Fitting a small helical binder to the ribonuclease P protein

The surface our binder covers is a stretch of beta sheet, flanked by short helical segments and loops and rich in positive charge. It belongs to the protein component of ribonuclease P from Myxococcota, possibly just one domain of it.

Here is the target: MIEAPAIGSRQVRGGQRFARAFRLRRRADFLRVQGQGNRQHVRHFLVFIVRNPTSANLSAPRLGVTVTRKVGVAVVRNRIKRWVREAFRRCRTLVPPGIDMVWVAKRNAAETDYATIAKDMQRVCTQLQAPRGAHA

And here is the starting binder, 79 residues long: SMPERYLAQLRALLEEEIRKYEEDPDDEEGHLRIYNRFGRVFDRLKAEGLSPEEEREMRELYQEQHRIIMKVLMGDEAQ

The predicted pose of the binder on its target:
């Protein structure tokens, strides 16, 4: 069952500490992930993914989300960001270690909802479990 | 050779994108179409056995194409 997260929940949650560990926060990391040419389209986002755990340090998967003013006002943009982050949190066990991904909203992301994002996130994360050069 | 044919296609697609950005930077769907076409050729080229020089040019072309698409997607926030 996929459910939109409640706005304003502020109780101490394992999810908050988890979200910090699972977020790309540095501009340099966003640029690195976006710049390697590994891209995938979903309905409302362009998705960039790095699959290269070149260090012995295989870390938990991380997510960056970009939603610019072209998409809507701040309330709308923050809601979309929270939806992407929550969908990722619910799918994170499907994502191999060492994966960084960045979701960049297209202008049409104003039309999205949580169910659409969650379905697309699950599809993206499931595809990451396929062997290199997956054909399906 | 196949790498040179693909590199020529990438150069042409980048030139097309540059012209489109100068003419109509706000046509996000049109820019994404060019970016997708570029990406398909890029993937084919990446699958070839490339010399270091070919790989360097491929990466430079991608970085320029990517810079433009990110300007399109981010709009004035790229100030």
């Amino acid at each position: 069952m996929i459910e939109a997260p409640a706005i304003g929940s502020r109780q101490v949650r394992g999810g908050q500490r988890f979200a910090r560990a699972f977020r790309l926060r540095r501009r340099a990391d966003f640029l690195r992930v976006q710049g390697q040419g590994n891209r995938q389209h979903v309905r409302h986002f362009l998705v960039f993914i790095v699959r290269n755990p070149t260090s012995a340090n295989l870390s938990a998967p991380r997510l960056g989300v970009t939603v610019t003013r072209k998409v809507g006002v701040a309330v709308v943009r923050n809601r979309i960001k929270r939806w992407v982050r929550e969908a990722f949190r619910r799918c994170r066990t499907l994502v191999p270690p060492g994966i960084d991904m960045v979701w960049v909203a297209k202008r049409n992301a104003a039309e999205t909802d949580y169910a659409t994002i969650a379905k697309d996130m699950q599809r993206v994360c499931t595809q990451l479990q396929a062997p290199r050069g997956a054909h399906a | 050779s196949m790498p040179e044919r693909y590199l020529a296609q990438l150069r042409a697609l980048l030139e097309e994108e540059i012209r489109k950005y100068e003419e109509d930077p706000d046509d996000e769907e049109g820019h994404l179409r060019i970016y997708n076409r570029f990406g398909r050729v890029f993937d084919r080229l990446k699958a070839e056995g490339l010399s270091p020089e070919e790989e360097r040019e491929m990466r430079e072309l991608y970085q320029e194409q990517h810079r433009i698409i990110m300007k399109v997607l981010m709009g004035d926030e790229a100030q």

Every structure and every change in binding we discuss is a prediction, and none has been measured. The binder faces the target with its second and third helices and its tail. Each step mutates the best design so far, which we call the baseline.

We begin with L32I, K46R, Q63R and E77R. Binder L32 rests against target K106, K46 hydrogen-bonds to N38, Q63 to the backbone of G35, and E77 forms a salt bridge with R69. In the prediction, this binder underperforms the baseline by a wide margin. No reliable pose emerges. Placing an arginine opposite target R69 may repel, though any of the mutations could contribute.

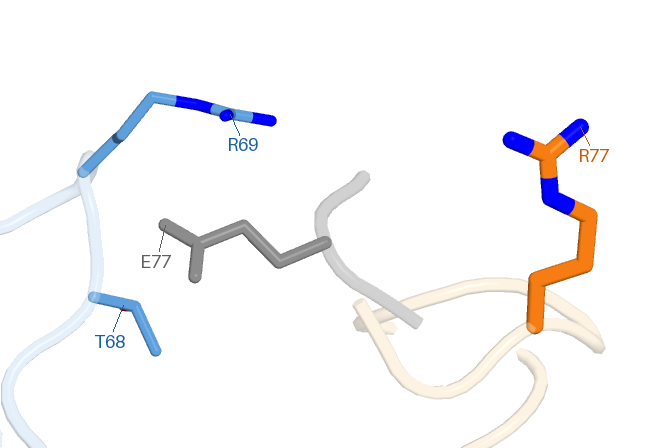
E77R on the baseline pose near T68 and R69, with the old side chain gray, the new one orange and target residues blue. Here and below, any dashes link polar atoms that lie close in one sampled model; some don't hold up in repeat predictions, and the text doesn't count them.

Next come G39Q, F42N, D43T and K46N, all in helix 2. Binder G39 hydrogen-bonds through its backbone to target R39, D43 pairs with that arginine, F42 grazes it, and K46 reaches N38. Computationally, the variant binds unfavorably compared with the baseline. Its placement is uncertain, but threonine cannot keep the salt bridge, and glutamine may crowd the arginine.

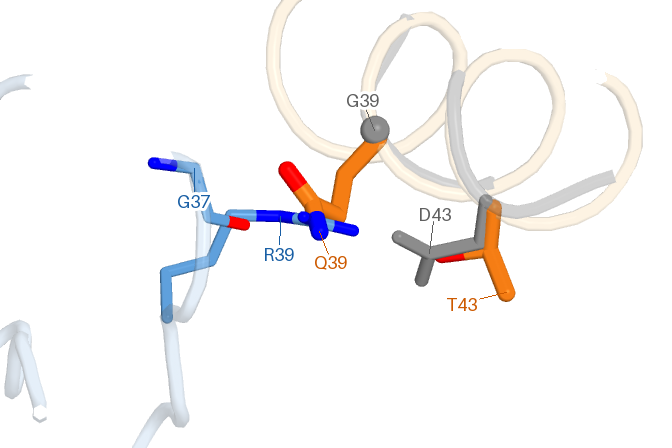
G39Q and D43T on the baseline pose, with target G37 and R39.

Now take N36L, M70R and E77D. Binder N36 hydrogen-bonds to target H41, M70 lies against F48 and V104, and E77 holds T68 and R69. The set seems, in the model, to hurt binding. L36 touches H41 without the hydrogen bond, and D77 keeps the salt bridge but loses T68. R70 gives up the hydrophobic contacts and approaches target R27, a plausible source of repulsion.

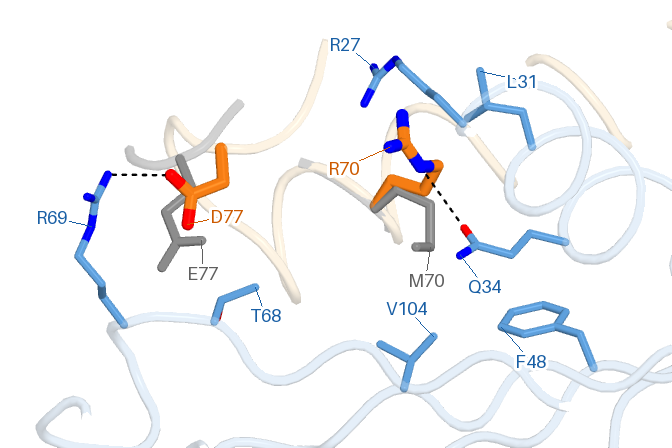
E77D and M70R, with target R27, F48, T68, R69 and V104.

Our next step is N36S alone, shortening the side chain that meets target H41. This mutant should, by prediction, bind far less avidly than the baseline. It finds no dependable pose. Serine may simply be too short to reach the histidine.

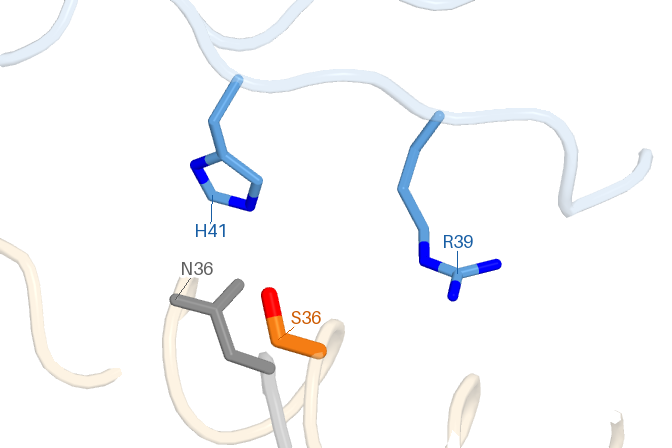
N36S on the baseline pose, with target R39 and H41.

Consider G39K, R40I, D43K and Y62F. Binder G39 and D43 engage target R39, R40 brushes it, and Y62 hydrogen-bonds to the backbone of G37. The predicted direction for binding is steeply downward. We have no trustworthy structure, but lysines around a target arginine are a likely liability, and phenylalanine lacks the tyrosine hydroxyl.

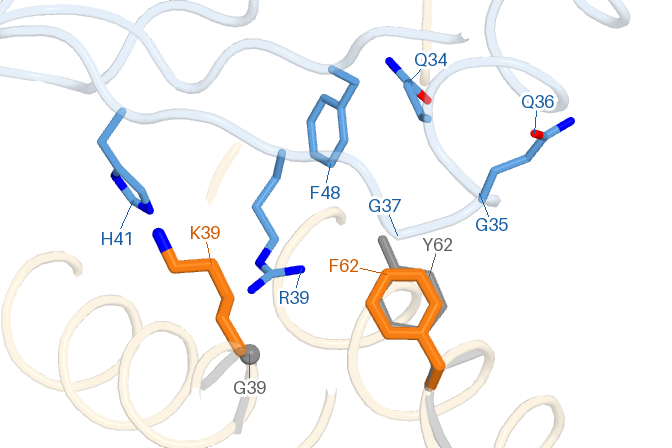
Y62F and G39K on the baseline pose, with target G37, R39 and H41.

We move along the chain with Q63S, L73K, D76F and E77R. Binder Q63 bonds to target G35, L73 sits against L46 and V104, D76 has no lasting partner, and E77 pairs with R69. According to the prediction, this variant binds much worse than the baseline. Its pose is unresolved. Charge on a hydrophobic patch and a reversed salt bridge could each be costly.

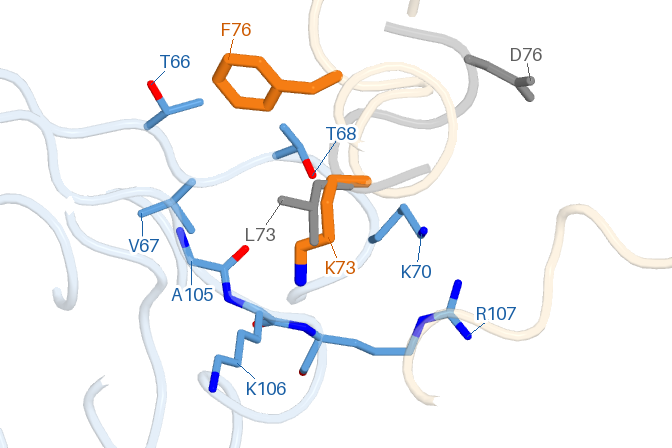
L73K and D76F on the baseline pose, with target T68, K70 and K106.

Now H66N, in helix 3. The histidine leans on target Q34 and F48 and hydrogen-bonds to the Q34 backbone. The binder with H66N is predicted to outbind the baseline, and replaces it. Asparagine keeps F48 and bonds to R39 and the backbones of Q34 and G35. Binder Y62 and Q65 now engage R39 while G39 and D43 release it, and I69 reaches L46. The smaller side chain may let helix 3 settle better.

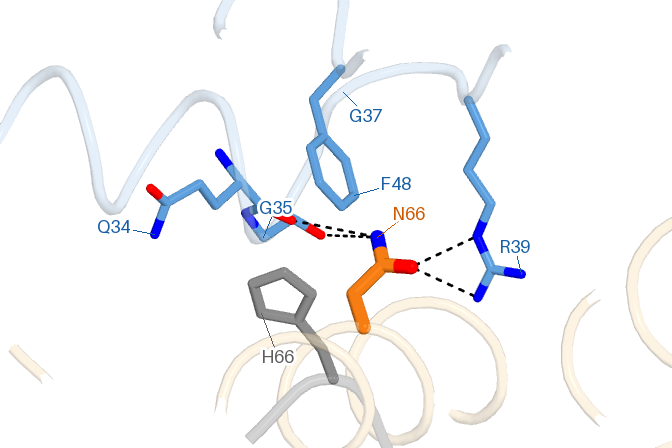
H66N, with target Q34, G35, R39 and F48.

From here we try E54Q, Q63R, Q65A and N66L. Binder E54 has no steady partner, Q63 skims target G35 and Q36, Q65 bonds to R39, and N66 makes the bonds we just saw. Computationally, this binder compares very unfavorably with the baseline. No clear pose results. Alanine and leucine cannot supply those side-chain hydrogen bonds, which may be part of the cost.

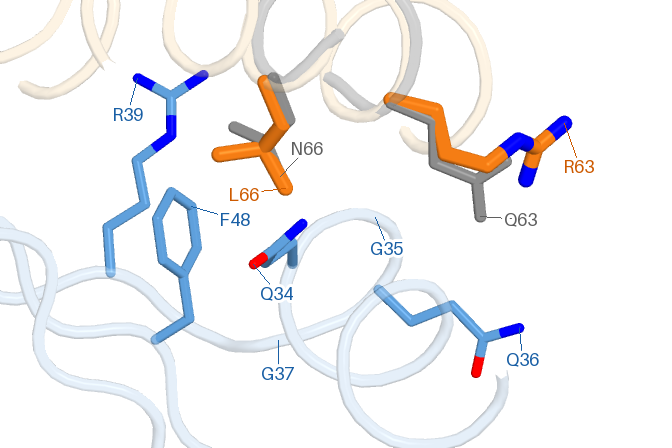
N66L and Q63R on the baseline pose, with target Q34, G35, R39 and F48.

Then come Y62G, L73Y and Q79T. Binder Y62 contacts target G37 and R39, L73 nestles against L46, V104 and K106, and the Q79 backbone bonds to R27. These mutations seem to hurt predicted binding badly, and the binder cannot be placed reliably. Glycine removes a ring and can weaken a helix, while tyrosine may overfill the leucine's space.

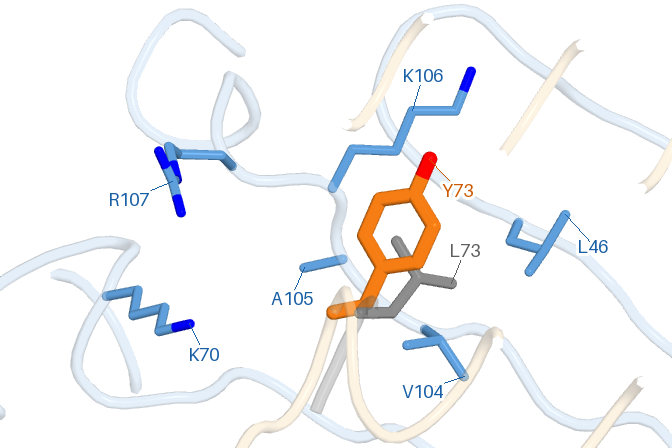
L73Y, with target L46, V104 and K106.

Take E17Q, G39M, E64R and N66M. Of these binder residues, only N66 steadily contacts the target, at Q34, G35, R39 and F48. The mutant is expected to bind far less avidly than the baseline. With no convincing pose, we can only suspect methionine's length at 39 or 66, or the loss of acids facing a basic protein.

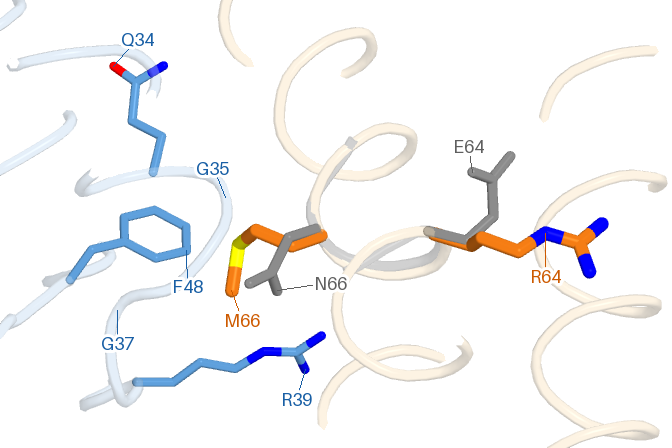
N66M and E64R on the baseline pose, with target Q34, R39 and F48.

F42H comes by itself, at a helix 2 residue with no lasting target contact in this baseline. Predicted binding heads sharply downward, and the pose becomes unreliable. The contacts do not explain this.

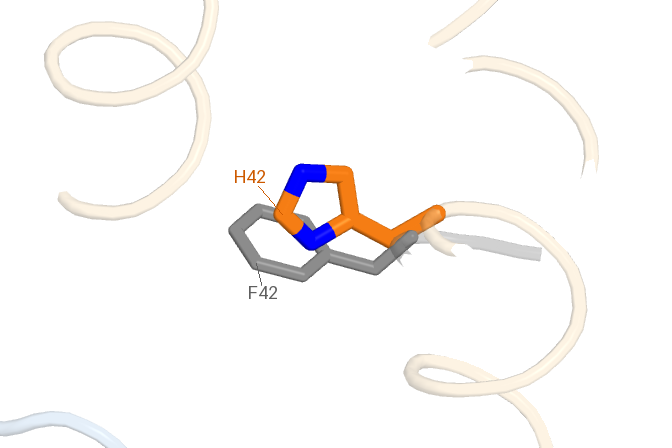
F42H on the baseline pose, with no target residue close enough to draw.

Next are L32S, Q63F and Q79E. Binder L32 lies against target K106, Q63 grazes G35 and Q36, and Q79 bonds to R27. The prediction has this variant binding much worse than the baseline. It lacks a credible pose. Serine may leave a gap beside the lysine's hydrocarbon stem, but we cannot separate that from the other mutations.

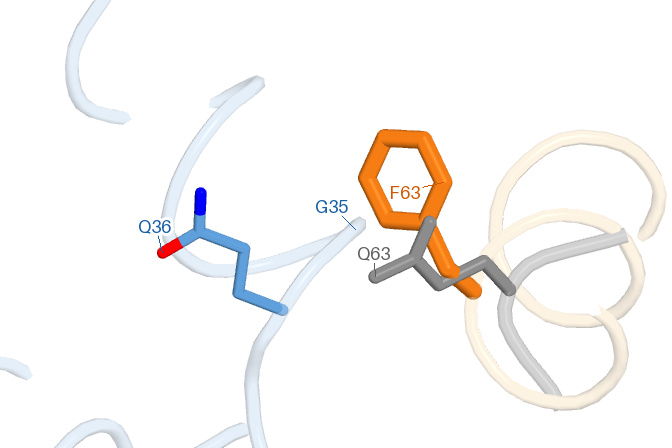
Q63F, with target G35 and Q36.

Now Y35F, N36K, R40A and M74K. Binder Y35 rests on target R39 and L46, N36 bonds to H41, R40 has no steady partner, and M74 touches T66 and T68. This binder outbinds the baseline in the model, so all these mutations go forward. F35 adds H41 to its contacts, K36 lies along H41, A40 stays free, and K74 keeps only T68. Better packing around the histidine is a possible reason, though no mutation can claim the credit alone.

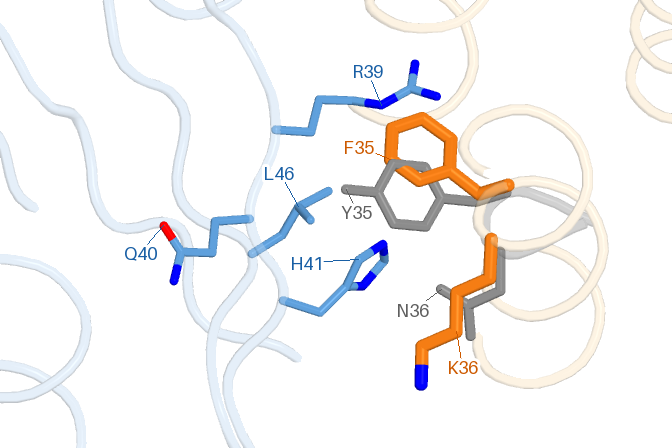
Y35F and N36K, with target R39, H41 and L46.

We continue with E28D, Q63I, Q65R and V72G. Binder E28 pairs with target K70 and contacts K106 and R107, Q63 brushes G35 and Q36, Q65 bonds to R39, and the V72 backbone bonds to K70. Computationally, the comparison with the baseline is very unfavorable. The pose is undetermined. Aspartate may fall short of K70, arginine may repel R39, and glycine may loosen the helix.

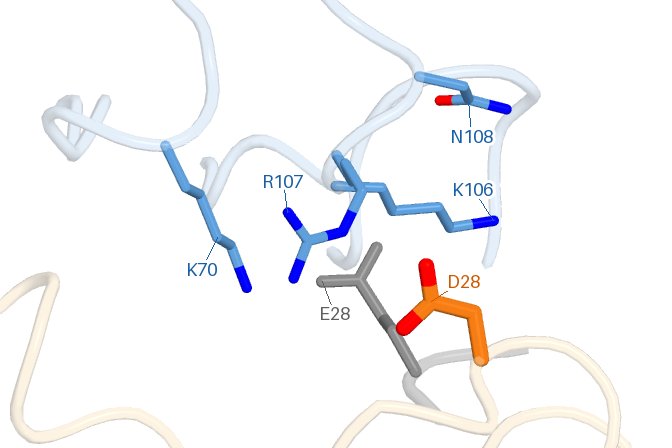
E28D on the baseline pose, with target K70, K106 and R107.

Consider E28K, Y62F, M70I and E77R. Binder E28 and E77 pair with target K70 and R69, Y62 bonds to the R39 backbone, and M70 covers Q34, F48 and V104. The combination appears to hurt modelled binding severely, and no firm pose survives. Turning those salt bridges into like-charge encounters is the natural suspect.

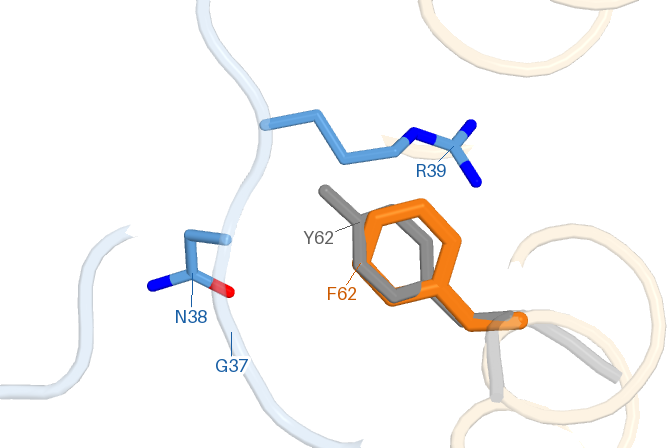
Y62F on the baseline pose, with target G37, N38 and R39.

Then we have F35Y, Q65N, N66R and V72I. Binder F35 touches target R39, H41 and L46, Q65 and N66 bond to R39, N66 also meets G35 and F48, and V72 bonds to K70. This mutant is expected to bind less avidly than the baseline. Y35 and I72 keep their positions' contacts, and R66 bonds to the backbones of Q34, G35 and G37. Helix 3 lets go of R39 and binder I69 leaves L46, although G39 and D43 regain R39. Perhaps the long arginine displaces the helix.

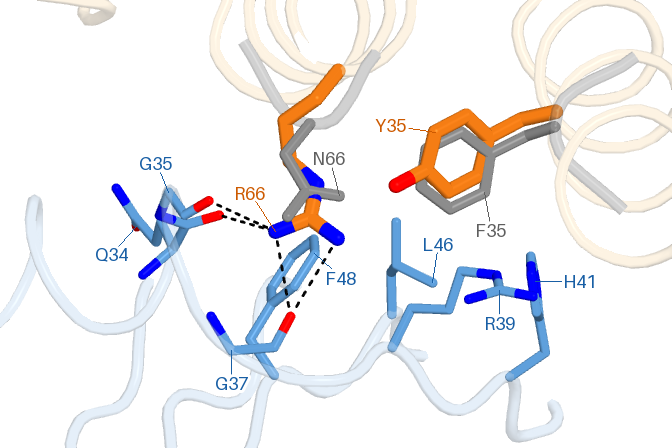
N66R and F35Y, with target Q34, G35, G37, H41 and F48.

Now R33A, F42H and N66V. Binder R33 and F42 have no steady target contacts, while N66 engages G35, R39 and F48. The predicted direction is upward, and this becomes the baseline. V66 fits against Q34 and F48, H42 just brushes R39, and A33 stays free. Binder G39 and D43 recover R39 as Y62 and Q65 lose their bonds to it, and Y62 meets G35. A compact hydrophobic residue may suit F48. Notice that F42H fared very poorly alone, so its effect may depend on context, or the other mutations may outweigh it.

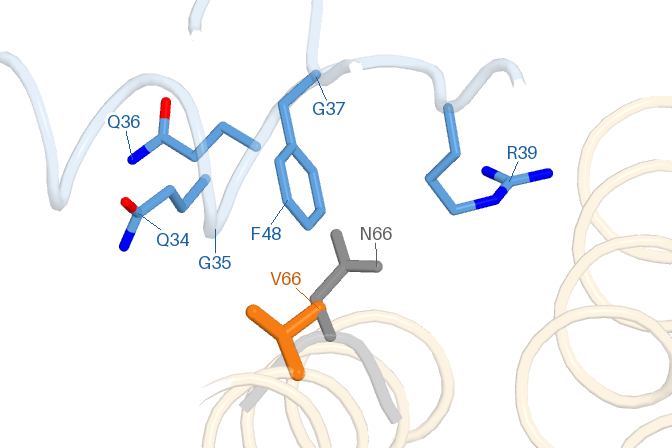
N66V, with target Q34, G35 and F48.

Q63E alters a binder residue that only grazes target G35. According to the prediction, the variant binds about as well as the baseline, which we keep. Glutamate finds no steady partner, suggesting that extra negative charge here does little.

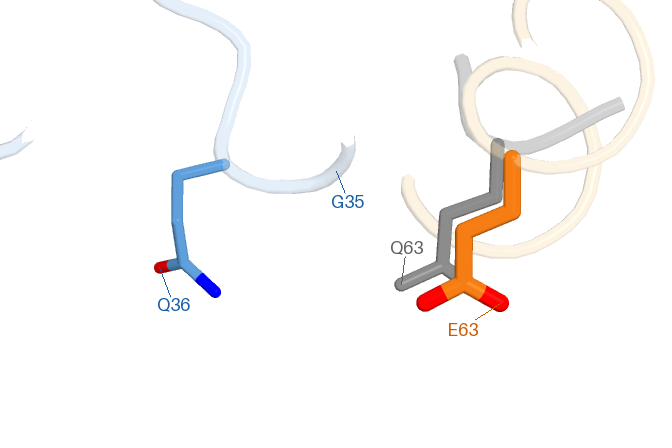
Q63E, with target G35 and Q36.

Take K46F, K74R and E77D. Binder K46 skims target N38, K74 rests on T68, and E77 holds T68 and R69. This binder is predicted to underperform the baseline greatly. The pose shifts, F46 has no steady contact, R74 keeps T68, and D77 scarcely reaches R69. The lost salt bridge may matter, although aspartate kept it in an earlier step, so length alone is not the explanation.

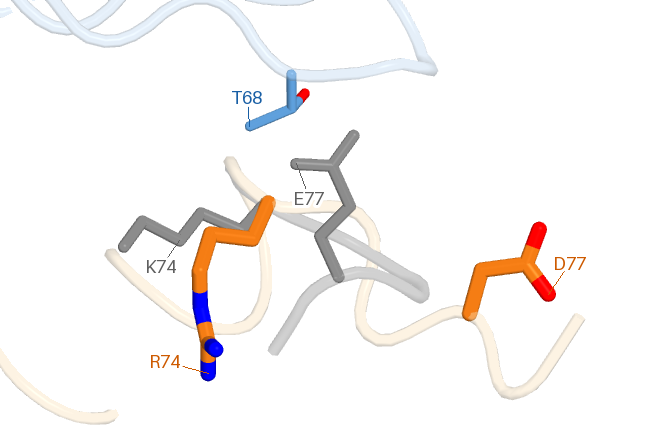
E77D and K74R near target T68, with the old binder laid onto the new pose.

Our best design therefore carries R33A, Y35F, N36K, R40A, F42H, H66V and M74K. It has a confidently modelled interface and is predicted to bind far better than the starting binder.

Here is its sequence: SMPERYLAQLRALLEEEIRKYEEDPDDEEGHLAIFKRFGAVHDRLKAEGLSPEEEREMRELYQEQVRIIMKVLKGDEAQ

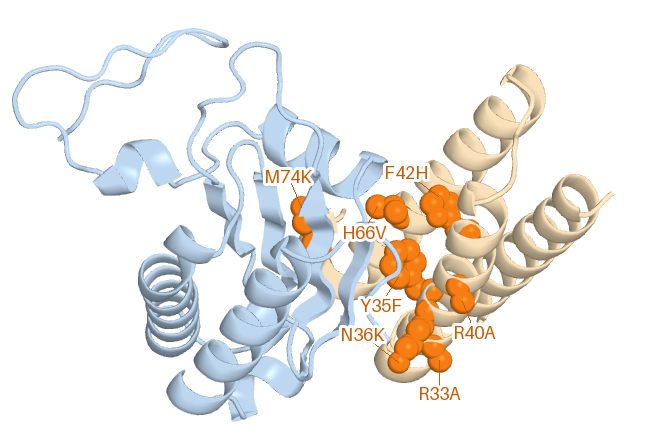
The final complex, with the target pale blue, the binder pale orange and the mutated side chains as orange spheres.

So what does this target want? The predictions favor a hydrophobic center, with binder F35, V66, M70 and L73 covering target L46, F48 and V104, and L32 against K106. Position 66 does best in designs with a compact side chain. Position 36 appears to need enough length to meet H41, and Y62 stays beside G35.

Around that center, the predictions favor acids facing the target's basic residues: binder E28 at K70, D43 at R39 and E77 at R69, with glycine at 39 leaving the target arginine room. They disfavor reversing those charges, shortening the glutamates, putting positive charge at 70 or 73, and serine at 36. Apart from that serine, these warnings come from grouped mutations, so treat them as inferences.